# A helical minibinder against a nucleotidyltransferase domain protein

The target was a nucleotidyltransferase domain protein from Acididesulfobacillus acetoxydans, and the starting design was a 92-residue minibinder.

Target sequence: MLAFEAEIADITRQIGERFNPEQVYLFGSCAKGWAHSRSDIDLCIIMPTRDKRVLVRDMLLELNYERDVDIVVYTPEEWSKHSQDPSTFANVIRRTGVKLRG

Starting design: MSEAERERARKKAKLRIMVVQFLQSVIDYNEERGTDYDAEEVMELLSALLAGGSEEMSYQEVIDRLRAIAAADPDLQRRFEAILALKRELQQ

Structure prediction before any mutation:
């Protein structure tokens, strides 16, 4: 059972509506079932962008969330390359995360 | 809400953004350079930094560990030191 399911579903819906990413994964403690009351919601967003840090800023400013959210971004090209390579963080997310969209 | 309260809220939002951007930069650095910094550890250290430490690590130990990680690259160093500067403003 995913911790904070309603909050996760709502933020995922907002991300889909406002940013239309190709894929979204939940990762970190919430995905692993280790979440505690102060845990962040950790999201990996796969979508095209010329500037990941601007995209992260825009998401954090535009989305409605009460619990803290961490956002990590891969472009589709990076995700295709890195998610298959066991030495990368993308691979960890692919193996242990929960796909929420795409 | 007073102007002072709005300014503090803006600084808190900025701090959160800078922390998440630092995490993104560490992940990108690892994957572009083939280094093996543990992004989950960095996530936990950043959470502890915002909380002023944890049960396992004092605030200074968290800072020292993150600074050691950031030392890998001048851009990471600049990002981390900016985070600390803003955190200090908010603690005053």
């Amino acid at each position: 059972m995913l911790a904070f399911e309603a909050e996760i579903a709502d933020i995922t819906r907002q991300i889909g509506e406002r940013f239309n990413p190709e894929q979204v994964y939940l990762f970190g403690s919430c995905a692993k079932g280790w979440a505690h009351s102060r845990s962040d919601i950790d999201l990996c967003i796969i979508m095209p962008t010329r500037d990941k840090r601007v995209l992260v800023r825009d998401m954090l400013l535009e989305l409605n969330y009460e619990r803290d959210v961490d956002i990590v971004v891969y472009t589709p090209e990076e995700w295709s390359k890195h998610s298959q390579d066991p030495s990368t963080f993308a691979n960890v997310i692919r193996r242990t995360g929960v796909k929420l969209r795409g | 809400m007073s102007e002072a309260e709005r300014e503090r809220a803006r600084k808190k939002a900025k701090l959160r953004i800078m922390v998440v951007q630092f995490l993104q930069s560490v992940i990108d650095y690892n994957e572009e350079r083939g280094t093996d910094y543990d992004a989950e550890e960095v996530m936990e250290l950043l959470s502890a930094l915002l909380a002023g430490g944890s049960e396992e690590m004092s605030y200074q130990e968290v800072i020292d560990r993150l600074r050691a990680i950031a030392a890998a690259d001048p851009d990471l160093q600049r990002r981390f030191e900016a985070i600390l500067a803003l955190k200090r403003e908010l603690q005053q």

The target's site combined exposed strands with neighbouring helices and loops. It offered an acidic patch (D40, D68, D70), a basic pair (K52, R53), and nonpolar surfaces around L60 and F89. The binder covered it mainly with helix 1, supported by helix 2.

All structures and outcomes here were predicted by models, and none was checked by experiment. Each variant was made from, and compared with, the best binder so far, called the incumbent.

## 1. Position 47

The first mutation was S to A at position 47 in helix 2, where serine only grazed target D40. It was predicted to impair binding severely. No reliable binding mode emerged, which so marginal a contact did not explain.

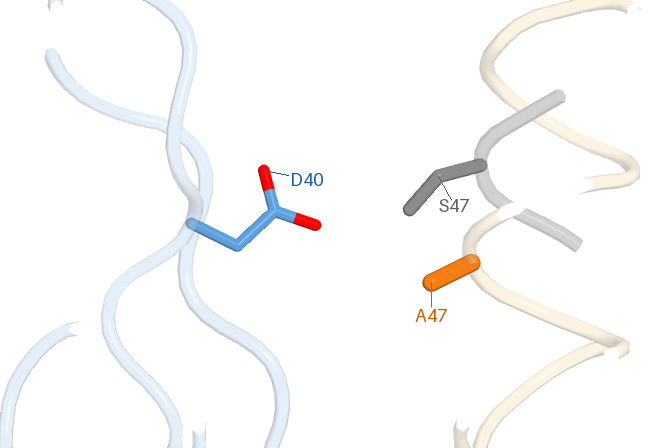
S to A at position 47 near target D40, with the old side chain gray, the new one orange and target residues blue. Each close-up shows one of several predicted models, with close polar atoms joined by dashes; the description keeps to bonds found in a majority of the models.

## 2. Position 16

R to Y at position 16, in helix 1, replaced an arginine that formed salt bridges with target D40 and D70 and lay against D68. A large loss of binding was predicted. The complex became uncertain, probably because a neutral ring could not complement the acidic patch.

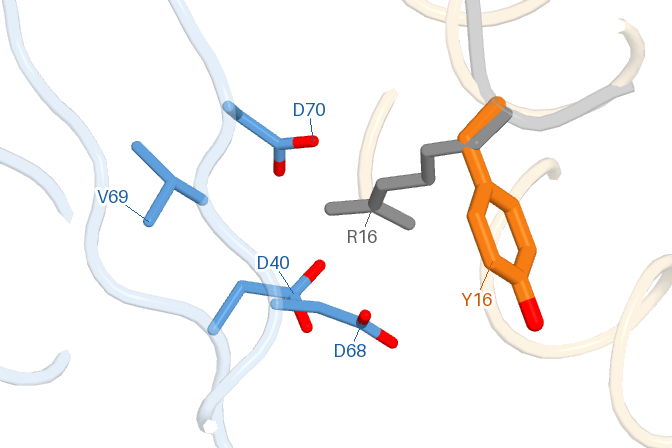
R to Y at position 16, laid onto the earlier pose beside target D40, D68 and D70.

## 3. Positions 24 and 43

This variant combined Q to F at position 24 (helix 1) with M to Y at position 43 (helix 2). Glutamine had touched target K52, V72 and V73, hydrogen-bonding to the V73 backbone; methionine had touched F27 and D42. Predicted binding was essentially unchanged, and the incumbent stayed.

In a shifted pose, phenylalanine met target V72 and Y74, while tyrosine kept methionine's partners, reached F89 and hydrogen-bonded to D42. These gains may have offset the lost backbone bond.

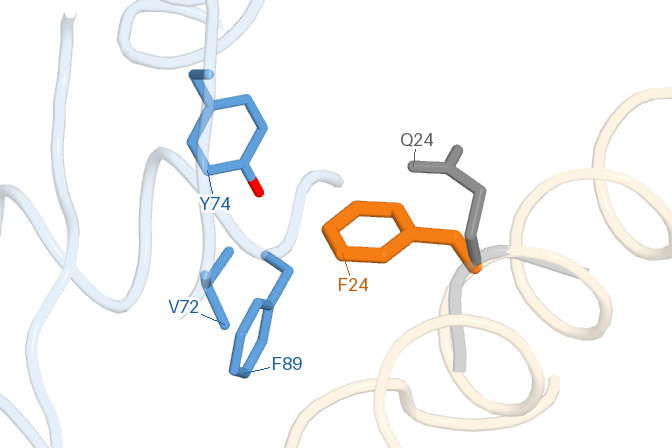
Q to F at position 24, with the old binder laid onto the new pose near target V72, Y74 and F89.

## 4. Position 79

R to K at position 79 altered a helix 4 residue lying near the like-charged target R53. The mutation was predicted to impair binding greatly, leaving no dependable pose. Charge was conserved, and the contacts offered no explanation.

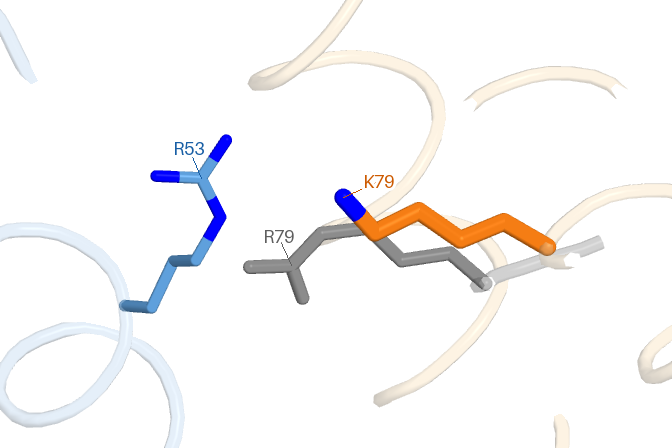
R to K at position 79 beside target R53.

## 5. Positions 31 and 40

E to D at position 31 (helix 1) accompanied E to Q at position 40 (helix 2). Binder E31 had contacted target Y74, H82 and T88, hydrogen-bonding to Y74 and the backbone of F89 and A90. Binder E40 had paired with target K32 and touched F89. Predicted binding fell sharply, with no clear pose. Shorter reach, a lost salt bridge or both may have been responsible.

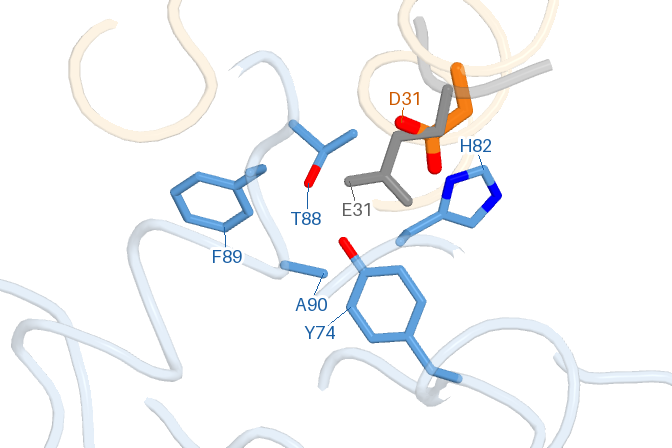
E to D at position 31 among target Y74, H82, T88, F89 and A90.

## 6. Positions 16 and 39

R to M at position 16 changed the partner of the target's acidic patch, and A to L at position 39 enlarged a helix 2 residue resting on target F89. Together they were predicted to impair binding severely. The binder docked differently, with methionine against target D70 and leucine just brushing V92. Lost charge and crowding were both plausible causes.

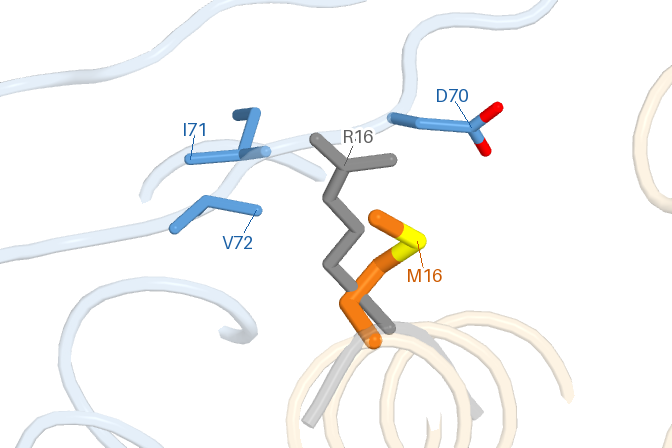
R to M at position 16, with the old binder laid onto the new pose near target D70, I71 and V72.

## 7. Positions 16 and 20

R to K at position 16 came with V to Q at position 20, also in helix 1. Arginine had bridged target D40 and D70, while valine had nestled against V56, L60 and I71. The pair was predicted to improve binding, and this variant became the incumbent.

Lysine formed salt bridges with target D68 and D70 and a hydrogen bond to the V69 backbone. Glutamine still touched target L60 and hydrogen-bonded to D70 and the I71 backbone. Satisfying the strand's exposed polar groups probably helped, although neither mutation could be credited alone.

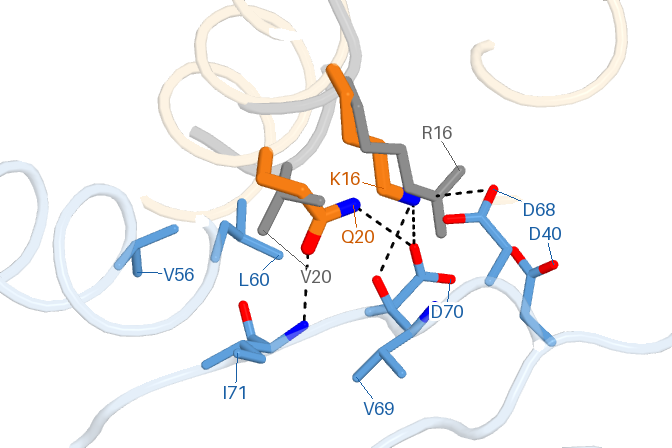
R to K at position 16 and V to Q at position 20, with target L60 and D68 through I71.

## 8. Position 27

I to A at position 27 shortened a helix 1 side chain seated against target V72, Y74 and F89. Binding was predicted to suffer greatly. Alanine scarcely reached Y74, suggesting that this hydrophobic surface needed a larger nonpolar partner.

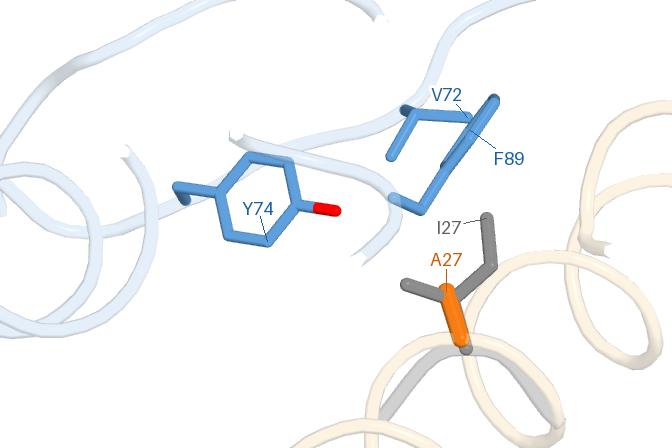
I to A at position 27 facing target V72, Y74 and F89.

## 9. Position 19

V to A at position 19 shortened a helix 1 side chain with no persistent target contact. It was predicted to improve binding and joined K16 and Q20 in the incumbent.

Alanine made no lasting contact either. Binder E40 gained packing against target F89, while binder E31 lost its contact with target T88 and its backbone bonds to F89 and A90. These changes did not explain the gain, which was presumably indirect.

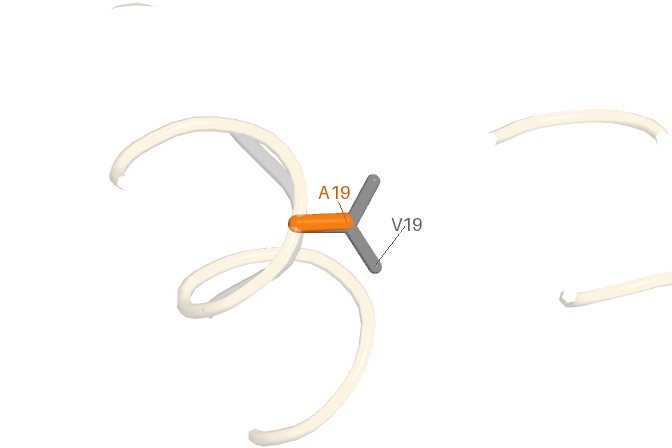
V to A at position 19, with no target residue close enough to draw.

## 10. Positions 16 and 20

K to N at position 16 and Q to V at position 20 replaced the residues bonded to the backbone of target V69 and I71. A severe impairment of binding was predicted, without a well-defined complex. Valine had been tolerated beside the binder's original arginine, so lost charge was a likely contributor, though it was not isolated.

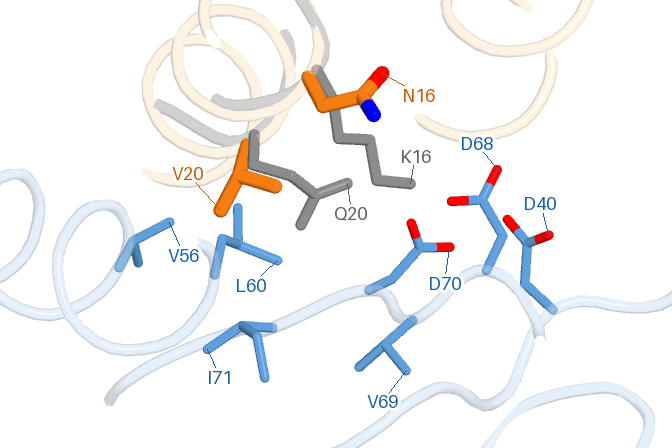
K to N at position 16 and Q to V at position 20, laid onto the earlier pose near target L60 and D68 through I71.

## 11. Positions 16 and 43

K to R at position 16 was paired with M to L at position 43. Lysine had engaged target D68, V69 and D70, and methionine had lain across F27, D42 and D70. The variant was predicted to impair binding greatly and could not be placed reliably. Arginine may have fitted poorly beside binder Q20, or branched leucine may have lacked methionine's reach.

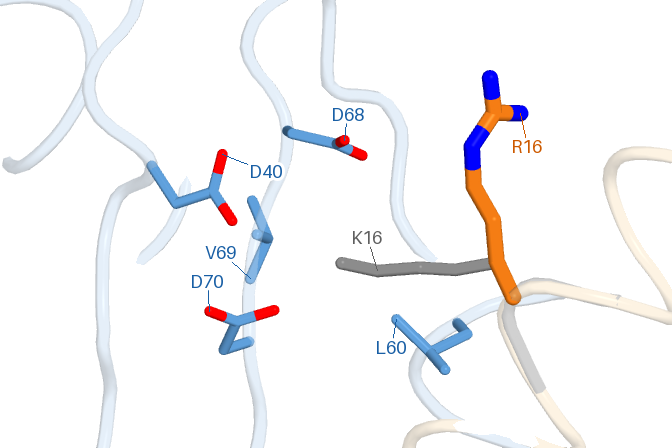
K to R at position 16, laid onto the earlier pose beside target D40, D68 and D70.

## 12. Positions 31 and 40

Next came E to R at position 31 and E to L at position 40. The first glutamate had rested on target Y74 and H82 near E78; the second had paired with K32 and touched F89. Predicted binding dropped steeply, and no convincing pose remained. Either the charge reversal or the lost salt bridge could have contributed.

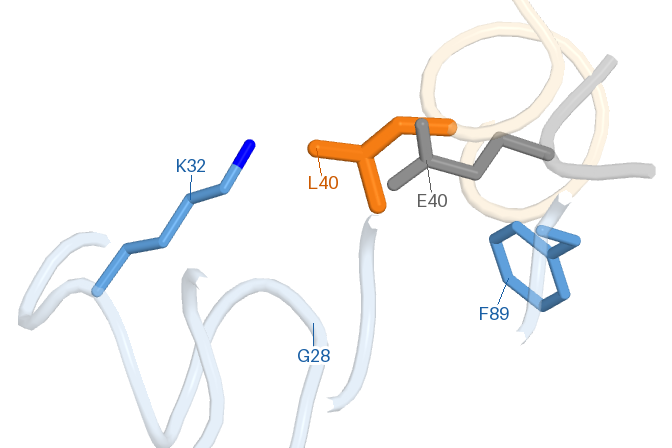
E to L at position 40 near target G28, K32 and F89.

## 13. Position 17

I to Q at position 17 changed a helix 1 residue tucked against target R57, L60 and L61. This was predicted to impair binding severely. The binder's placement became uncertain, probably because a polar amide was a poor partner for the leucines.

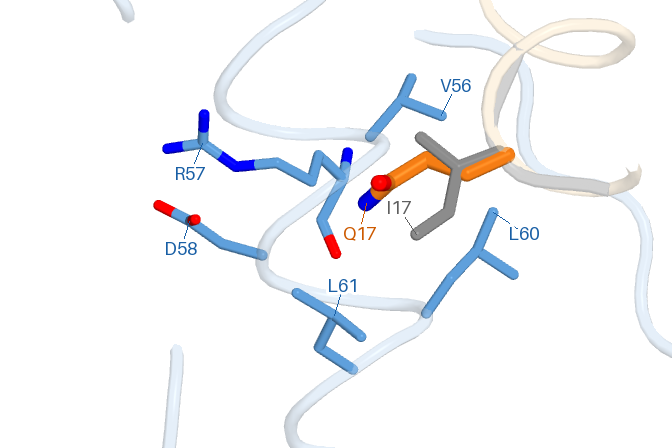
I to Q at position 17, laid onto the earlier pose against target R57, L60 and L61.

## 14. Position 16

K to V at position 16 exchanged the lysine bridging target D68 and D70. Modelled binding was far weaker, with no settled pose. This single mutation supported the inference that the acidic patch needed a long, positive side chain.

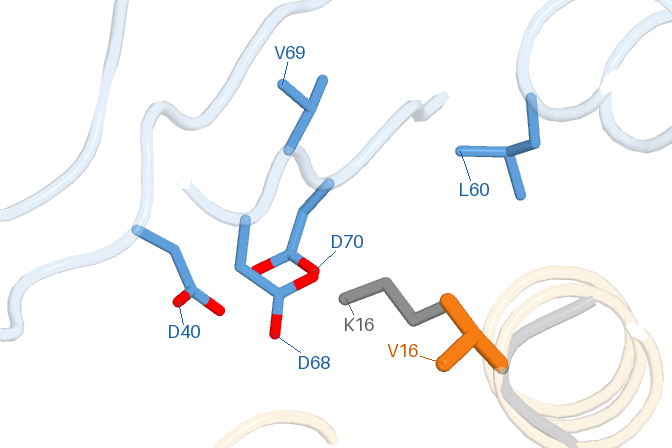
K to V at position 16, laid onto the earlier pose near target D68, V69 and D70.

## 15. Position 25

S to E at position 25 replaced a helix 1 serine hydrogen-bonded to target R53. The mutation was predicted to impair binding. Glutamate formed a salt bridge with that arginine, but binder D28 lost its own bridge to it and binder Q24 lost contact too. The new pairing apparently competed with existing interactions.

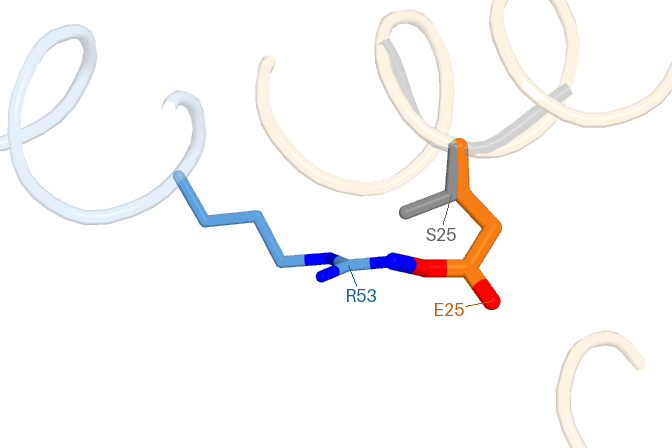
S to E at position 25 beside target R53.

## 16. Position 43

M to I at position 43 altered the side chain spanning target F27, D42 and D70. Weaker binding was predicted. Isoleucine retained only the F27 contact, suggesting that a shorter, branched chain could not cover the same surface.

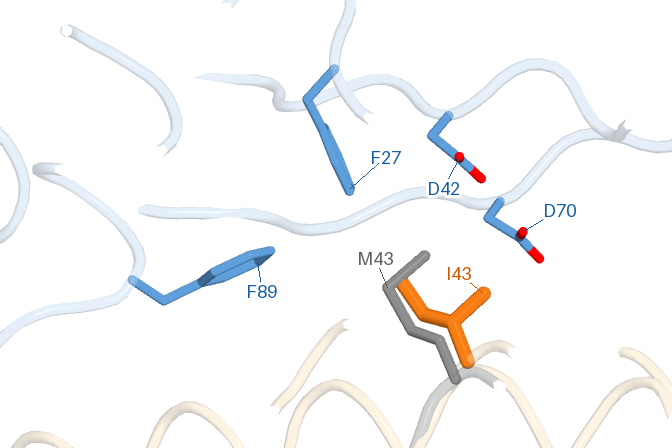
M to I at position 43 with target F27, D42, D70 and F89.

## 17. Position 31

E to K at position 31 reversed the charge of a residue touching target Y74 and H82 near E78. It was predicted to impair binding greatly, and no trustworthy pose emerged. Attraction to target E78 might have been expected, so the nearest charge was a poor guide, and the cause remained unclear.

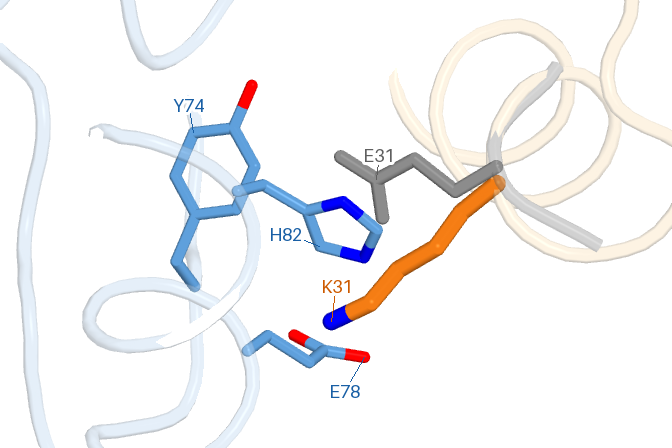
E to K at position 31, laid onto the earlier pose near target Y74, E78 and H82.

## What the predictions favored

The best design was variant 9, carrying R to K at position 16, V to A at position 19 and V to Q at position 20. Its interface was modelled with confidence, and its predicted binding was far better than that of the starting design.

Final design: MSEAERERARKKAKLKIMAQQFLQSVIDYNEERGTDYDAEEVMELLSALLAGGSEEMSYQEVIDRLRAIAAADPDLQRRFEAILALKRELQQ

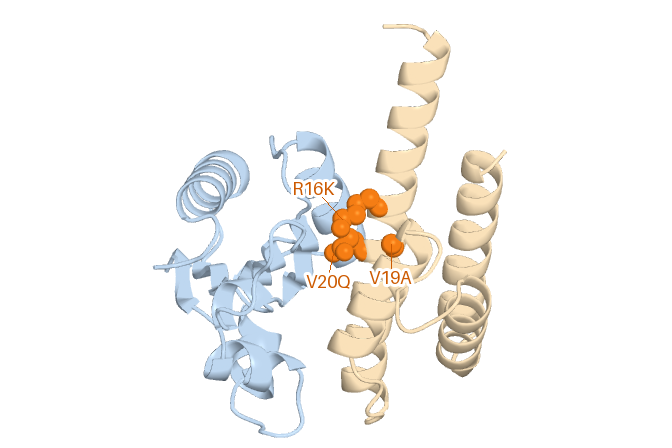
The final complex, with the target pale blue, the binder pale orange and side chains differing from the start as orange spheres.

The predictions favored a long, positive side chain at binder position 16 facing the target's acidic patch, best as lysine with glutamine at 20 bonding to the strand backbone. They favored substantial nonpolar side chains at binder positions 17 and 27, methionine's reach at 43, and a small alanine at 19. The best binder also kept Q24 against the target's V73 backbone, Q21, S25 and D28 around target R53, and E40 opposite target K32.

The mutations to avoid, by these predictions, were those that removed the binder's charge at 16, made 17 polar, shrank 27, put a short branched chain at 43 or added a competing acid at 25. Binder E31, S47 and R79 were also best left alone, although their contacts did not fully reveal why.